User: The target is the acetolactate synthase small subunit from Bacteroidota, possibly just one domain: MKEKRFKLSVFTENMPGMLSRITIIFTRRKINIESLNVSESEVKGISRFKIVVHTSEEQIIKITKQLEKQVDVLKANYYSESDMLLQGLEGTKFSKNTIN

The starting nanobody is: QVQLQESGGGLVQPGGSLRLSCAASGTGARIVIAGWYRQAPGKERELVASIIVKGDTDYAESVEGRFTISRDNVKNTLYLQMNSLKPEDTAMYYCRDELTESWGQGTQVTVSS

Modelled complex:
Amino acid sequence: MKEKRFKLSVFTENMPGMLSRITIIFTRRKINIESLNVSESEVKGISRFKIVVHTSEEQIIKITKQLEKQVDVLKANYYSESDMLLQGLEGTKFSKNTIN
Amino acid sequence: QVQLQESGGGLVQPGGSLRLSCAASGTGARIVIAGWYRQAPGKERELVASIIVKGDTDYAESVEGRFTISRDNVKNTLYLQMNSLKPEDTAMYYCRDELTESWGQGTQVTVSS
Repeated sequence: MKEKRFKLSVFTENMPGMLSRITIIFTRRKINIESLNVSESEVKGISRFKIVVHTSEEQIIKITKQLEKQVDVLKANYYSESDMLLQGLEGTKFSKNTIN
Repeated sequence: QVQLQESGGGLVQPGGSLRLSCAASGTGARIVIAGWYRQAPGKERELVASIIVKGDTDYAESVEGRFTISRDNVKNTLYLQMNSLKPEDTAMYYCRDELTESWGQGTQVTVSS
């Protein structure tokens, strides 16, 4: 089974309990979250979750679909490691927006 | 998959007006949450105006009262009406679809005598 590093970018409305509702999707699948960063997006009222995991592409597709079915989740995008390099989504940029 | 194309930039005198357009195309192109950003030479890109799902708008303090963001859902186009332009507004202006994290190529706005 081939596992790869993926980055998910999940946009939500600012609602209580969103962190728990998002992370349980990974916990129930026994997928370890390598890193998680939560910040307000530049657009007011919208949160962005940046989640790095190692899993199969089959699993990331299922996770993305499940995330988009959650109430108050607006969009879930996933990128492979090569996509992150091509689109300029750099892991180091996210290190300065740590979770409090 | 979303492609954004800005237009409407140009050279204008202080006090003048410009209207920027951002046309979205491609599979699943529907502008719902979007913003206009600008980058002046030697400066970081900054958010100037944004619109969200419910149609609420937000503006940087430096442009509030002068700039108006709007959206045409039929044409799938984002607009920025820029009035009372100042030399400090000189920059490359970009639109962004926040949900797909897509950028346009930019359109130059130059405010000079």

Where do they meet?

Expert: Every structure and effect on binding described here comes from computation, not experiment. Numbering runs sequentially along each chain, not by an antibody scheme.

The binder's CDR3 lies against target strands bearing S9, F11, L74, K75, N77 and Y79. A target loop carrying E42, V43, K44 and I46 meets the binder's I33 in CDR1, Y37 and L47 in the framework, S50, I52 and D58 in CDR2, and E98 in CDR3. Each mutant is compared with the parent sequence, meaning the best design so far.

User: What happens with I to Y at position 52 and T to V at position 100?

Expert: The binder's I52 rests against target V43, while its T100 only grazes target Y79. The pair gives a predicted loss. The mutant has no reliable pose, and neither mutation can be blamed separately.

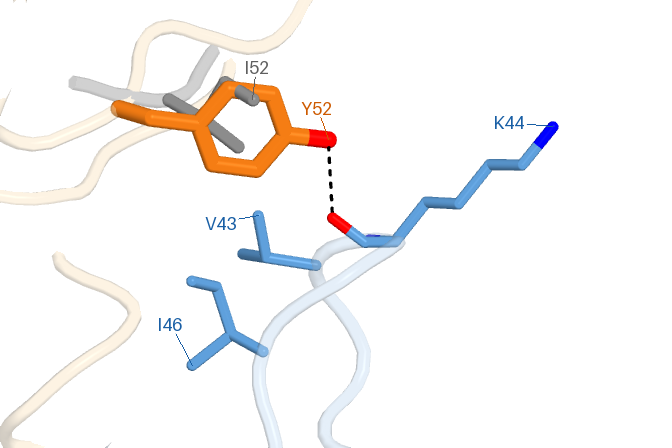
I to Y at position 52 near target V43, K44 and I46, with the old side chain gray, the new one orange and target residues blue. Throughout, dashed lines are the polar contacts of just the one model drawn; only those that persist from model to model count as bonds in the text.

User: And T to N at position 100, alone?

Expert: From threonine's glancing contact with target Y79, this brings a predicted gain. N100 hydrogen-bonds to target K75, and binder V53 picks up a contact with target E13. The amide probably reaches a partner that threonine cannot. This mutant becomes the parent sequence.

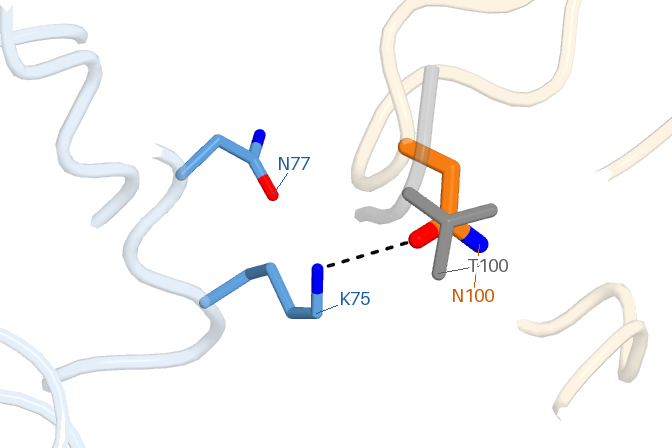
T to N at position 100, with target K75 and N77.

User: What about I to T at position 52 with N to T at position 100?

Expert: I52 touches target V43, and N100 bonds to target K75. The result is a large predicted loss, with no dependable pose. Undoing the asparagine presumably contributes, but the share due to position 52 is unclear.

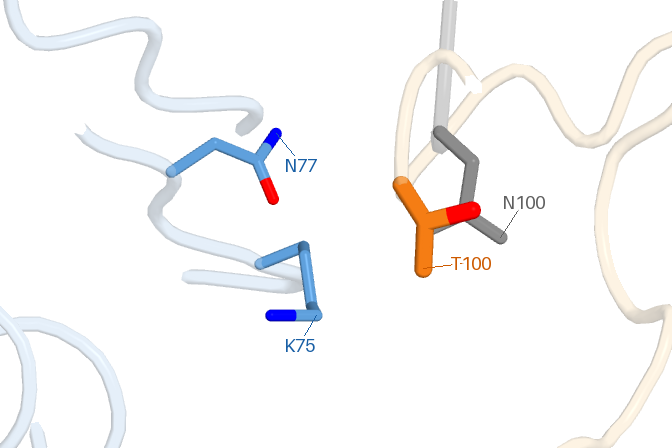
N to T at position 100, with target K75 and N77.

User: How does L to Q at position 99 fare?

Expert: The binder's L99 nestles among target F11, L74 and K75, and its backbone hydrogen-bonds to target N77. A large predicted loss follows, and the mutant finds no convincing placement. A polar amide is probably ill suited to this patch of ring and hydrocarbon.

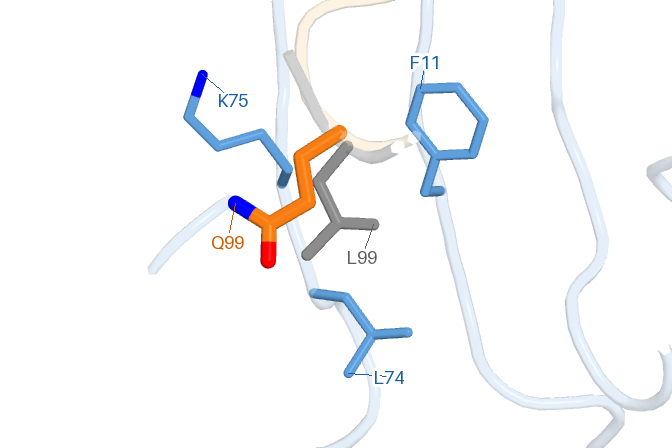
L to Q at position 99, overlaid on the parent's pose, with target F11, L74 and K75.

User: Take I to Y at position 52 by itself.

Expert: Replacing the isoleucine that leans on target V43 causes a large predicted loss. No trustworthy pose emerges. Tyrosine is therefore unfavorable alone in this parent, perhaps because its ring is too bulky beside the target loop.

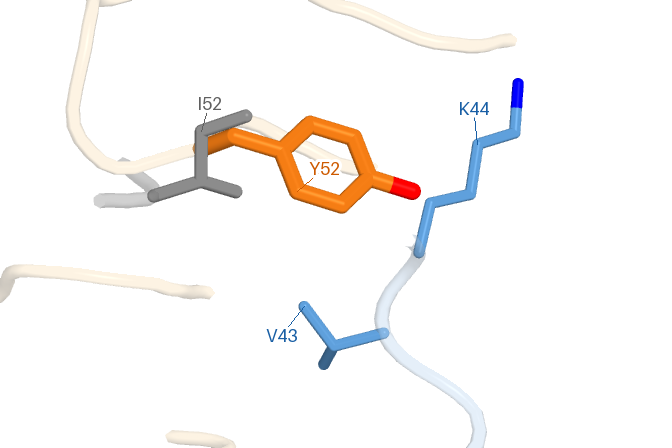
I to Y at position 52, with target V43 and K44.

User: What about I to A at position 33 plus D to N at position 58?

Expert: I33 contacts target V43 and I46, and D58 forms a salt bridge with target K44. Together the mutations produce a predicted loss. A33 keeps only V43, and N58 merely brushes K44. The binder shifts, parting its L47 from target E42 and its V53 from target E13. Less nonpolar surface or the missing charge could each be responsible.

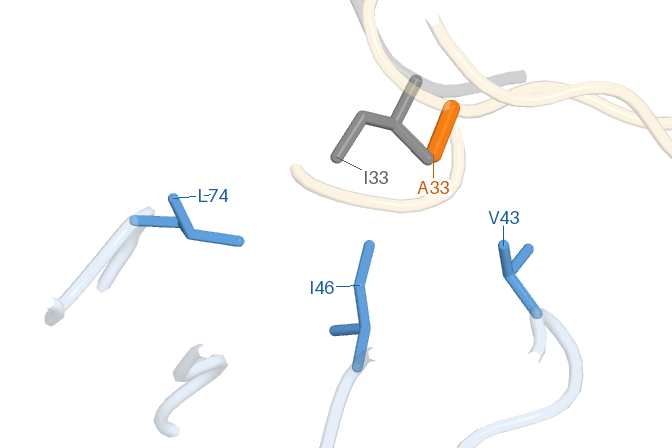
I to A at position 33, with target V43, I46 and L74.

User: And E to G at position 101?

Expert: In this parent, E101 hydrogen-bonds to target S9, N77 and Y79, lies against F11 and makes a salt bridge with R48. The predicted loss is large, and the pose becomes uncertain. Glycine has no side chain to sustain that network and may also loosen CDR3.

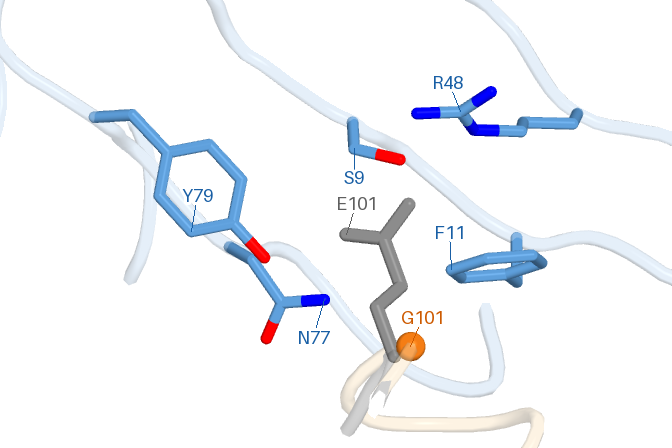
E to G at position 101, overlaid on the parent's pose, with target S9, F11, R48, N77 and Y79.

User: What does N to E at position 100 do?

Expert: It replaces the amide bonded to target K75, and the outcome is a predicted loss. E100 does form salt bridges with target K75 and K96, plus a backbone hydrogen bond to K96. However, the binder moves, and its I52 and V53 leave target V43 and E13. Exposed salt bridges often yield little because water competes for the charges, so these may not repay the rearrangement.

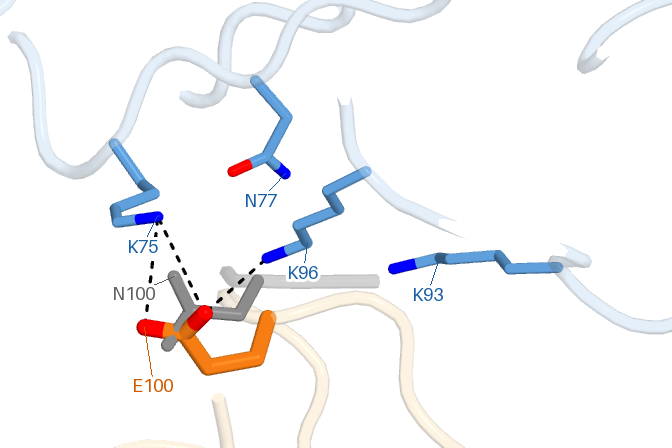
N to E at position 100, with target K75, N77, K93 and K96.

User: How about V to I at position 53 with L to H at position 99?

Expert: V53 touches target E13, and L99 sits against target F11, L74 and K75. This combination shows a large predicted loss and no credible pose. A polar ring at 99 is a plausible cause, given the glutamine result, but the mutation at 53 may also matter.

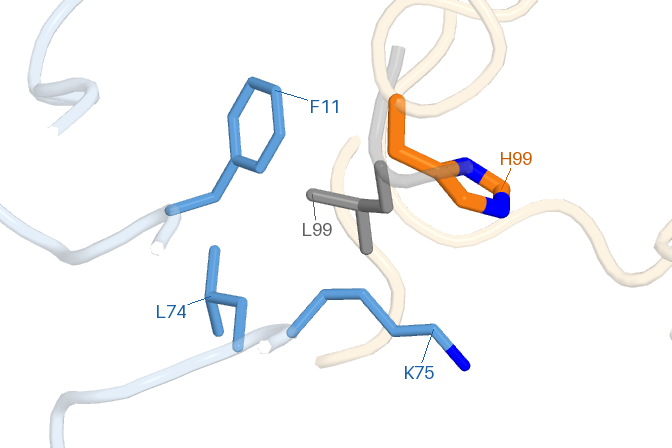
L to H at position 99, with target F11, L74 and K75.

User: What about E to D at position 101?

Expert: The glutamate engages target S9, F11, R48, N77 and Y79. Shortening it leads to a large predicted loss, with no reliable placement. Aspartate keeps the charge but is one carbon shorter, suggesting that the carboxylate needs glutamate's reach.

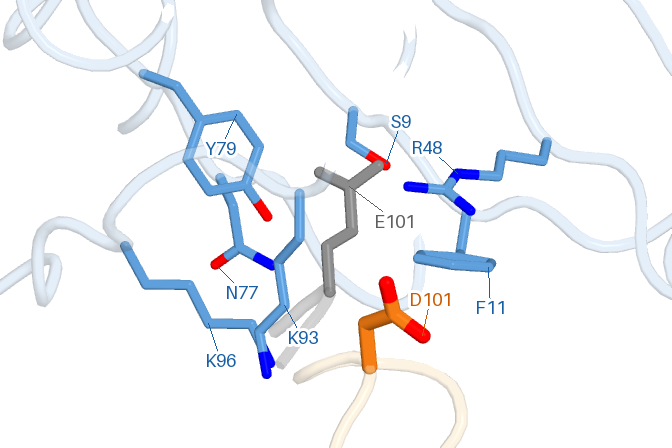
E to D at position 101, with target S9, F11, R48, N77, Y79, K93 and K96.

User: And E to Y at position 101?

Expert: The same contacts, including the salt bridge to target R48, are at stake. Here too there is a large predicted loss, and the pose is unresolved. Tyrosine can hydrogen-bond, but its bulky, neutral side chain probably cannot stand in for a carboxylate with several partners.

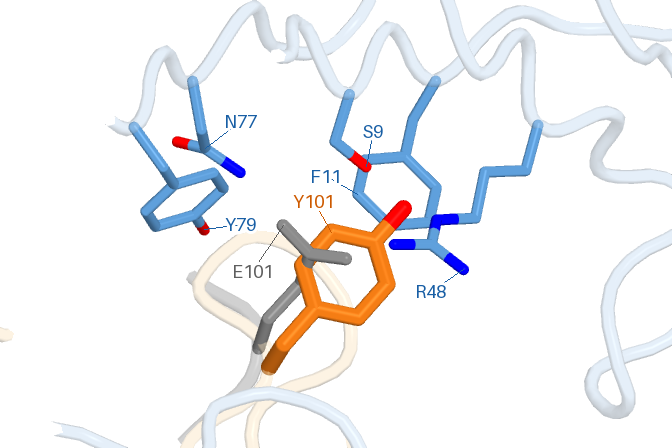
E to Y at position 101, overlaid on the parent's pose, with target S9, F11, R48, N77 and Y79.

User: What happens with I to V at position 33 and D to E at position 56?

Expert: I33 lies against target V43 and I46, while D56 has no consistent target contact. The pair earns a predicted gain. V33 keeps both neighbors, and E56 still has no regular partner. The pose adjusts, and binder I52 and V53 lose their packing against target V43 and E13. These contacts do not explain the gain, and neither mutation can be credited alone. Both enter the parent sequence.

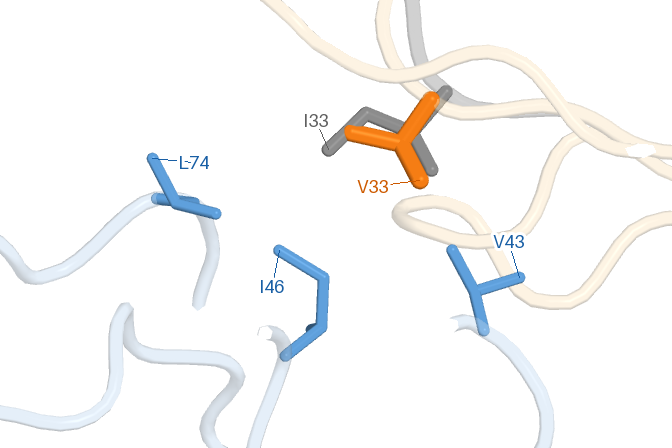
I to V at position 33, with target V43, I46 and L74.

User: How does I to S at position 52 fare?

Expert: I52 now only skims target V43 and K44. Predicted binding is essentially unchanged. S52 grazes V43, and a shift in pose removes binder S50's packing on V43 and D58's on K44. The isoleucine seems to contribute little in this parent, and it stays in place.

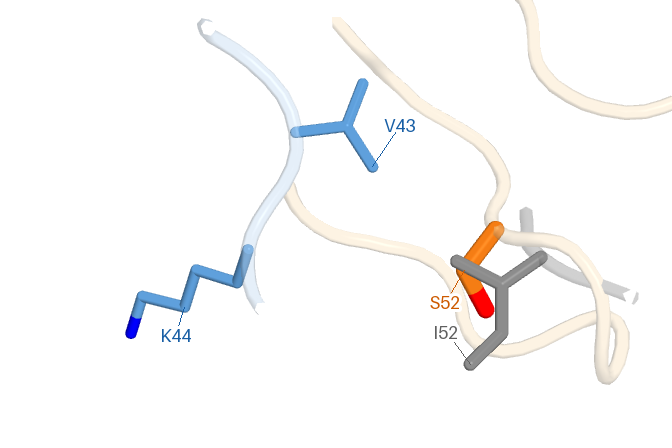
I to S at position 52, with target V43 and K44.

User: And S to L at position 50?

Expert: The binder's small S50 sits directly against target V43. Leucine brings a large predicted loss, leaving no dependable pose. Although valine is a natural partner for leucine, there is probably too little room here.

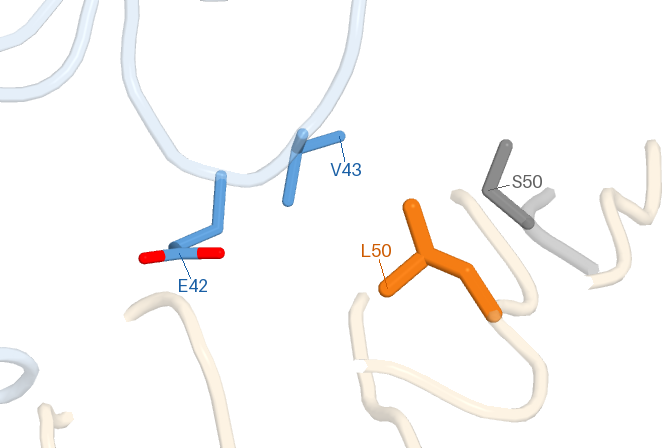
S to L at position 50, with target E42 and V43.

User: What about D to G at position 58 with E to F at position 101?

Expert: D58 lies against target K44 and pairs with its charge, while E101 holds its network around target R48. Changing both gives a large predicted loss and no convincing pose. Two salt bridges become impossible at once. The single mutants at 101 suggest that position could suffice, so this says little about 58.

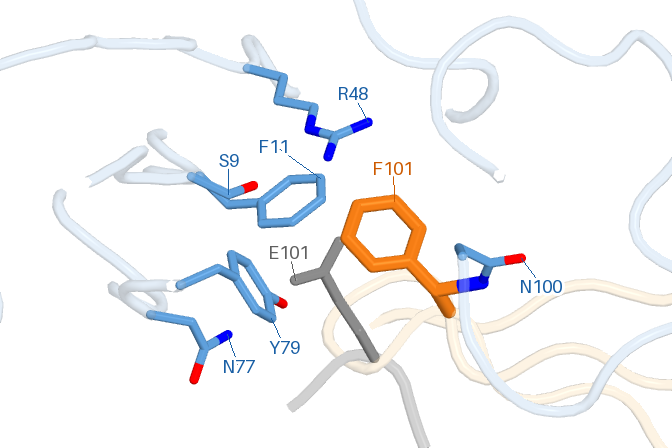
E to F at position 101, with target S9, F11, R48, N77 and Y79.

User: What does V to W at position 33 do?

Expert: V33 contacts target V43 and I46. With tryptophan, the predicted loss is large and the binder cannot be placed with confidence. The indole likely crowds a space that accommodates valine or isoleucine.

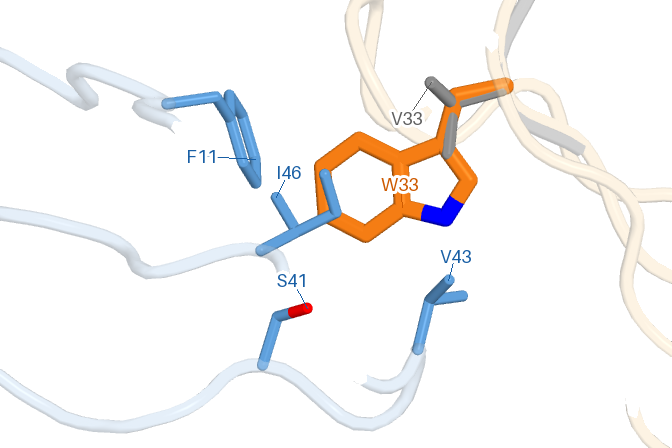
V to W at position 33, overlaid on the parent's pose, with target F11, S41, V43 and I46.

User: And L to Q at position 99 in the current parent sequence?

Expert: L99 still rests on target F11, L74 and K75, with its backbone bonded to N77. Again a large predicted loss results, without a settled pose. Seeing this in two parents strengthens the inference that the patch prefers a nonpolar side chain.

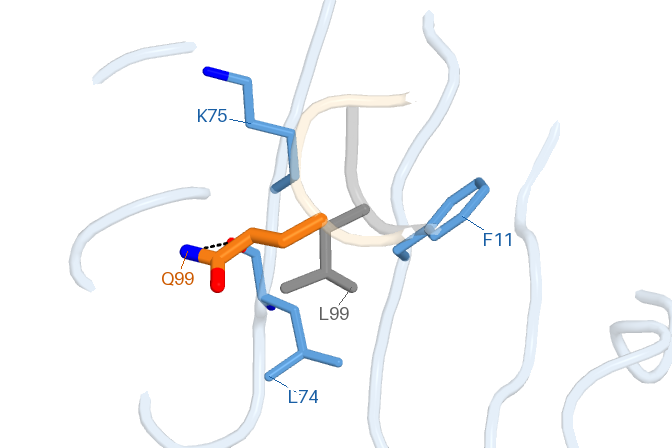
L to Q at position 99, with target F11, L74 and K75.

User: How about E to V at position 98?

Expert: The binder's E98 touches target V43. Valine delivers a predicted gain. V98 lies against target F11 and E42, and binder R96 now contacts E42 and forms a salt bridge with it. Binder E101 adds packing against target Y79, while binder L47 leaves E42. Removing a negative charge near E42 may relieve repulsion and free R96 to pair with it, while valine suits the F11 ring. V98 joins the parent sequence.

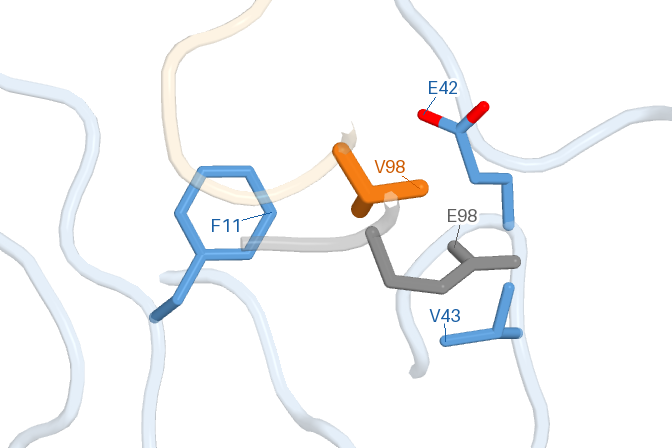
E to V at position 98, with target F11, E42 and V43.

User: With that parent, what about E to D at position 101?

Expert: E101 bonds to target S9, R48, N77 and Y79 and lies against F11 and Y79. The mutant suffers a large predicted loss. D101 only brushes target K93, and the binder shifts. Its R96 and V98 lose their packing against target E42, and its L99 loses the backbone bond to N77. New contacts, from binder Y37, I52 and K54 to target E42, I46 and E13 respectively, do not compensate. The shorter acid apparently cannot hold CDR3 in position.

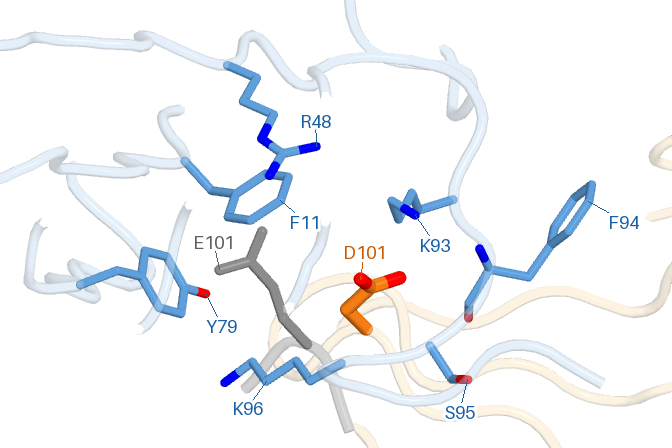
E to D at position 101, with target F11, R48, Y79, K93 and K96.

User: Which design comes out best overall?

Expert: The best carries I to V at position 33, D to E at position 56, E to V at position 98 and T to N at position 100: QVQLQESGGGLVQPGGSLRLSCAASGTGARIVVAGWYRQAPGKERELVASIIVKGETDYAESVEGRFTISRDNVKNTLYLQMNSLKPEDTAMYYCRDVLNESWGQGTQVTVSS

It shows a large predicted gain over the start, with a confidently modelled interface. Around the CDR3 contacts, binder Y37 hydrogen-bonds to target E42, and binder V53 touches target L74. The framework's E44 and R45 meet the target's N97 and I99.

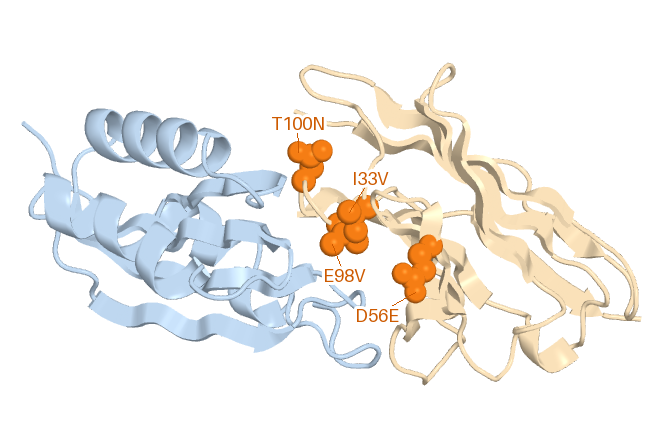
The whole final complex, with the target pale blue, the binder pale orange and side chains that differ from the start as orange spheres.

User: So what does this target want from a binder?

Expert: The predictions favor an interface carried by CDR3. Binder position 101 wants glutamate, with the charge and length to reach target S9, R48, N77 and Y79. Position 99 favors nonpolar leucine against target F11, L74 and K75. Asparagine at 100 supplies a hydrogen bond to target K75, and valine at 98 covers F11 while binder R96 pairs with target E42.

Around target V43, the predictions favor compact side chains: valine or isoleucine at binder position 33, and serine at 50. Aspartate at 58 keeps a salt bridge to target K44, though its contribution is never isolated.

They argue against bulky replacements at 33, 50 and 52, polar ones at 99, glutamate at 98 or 100, and shortening or neutralizing the acid at 101.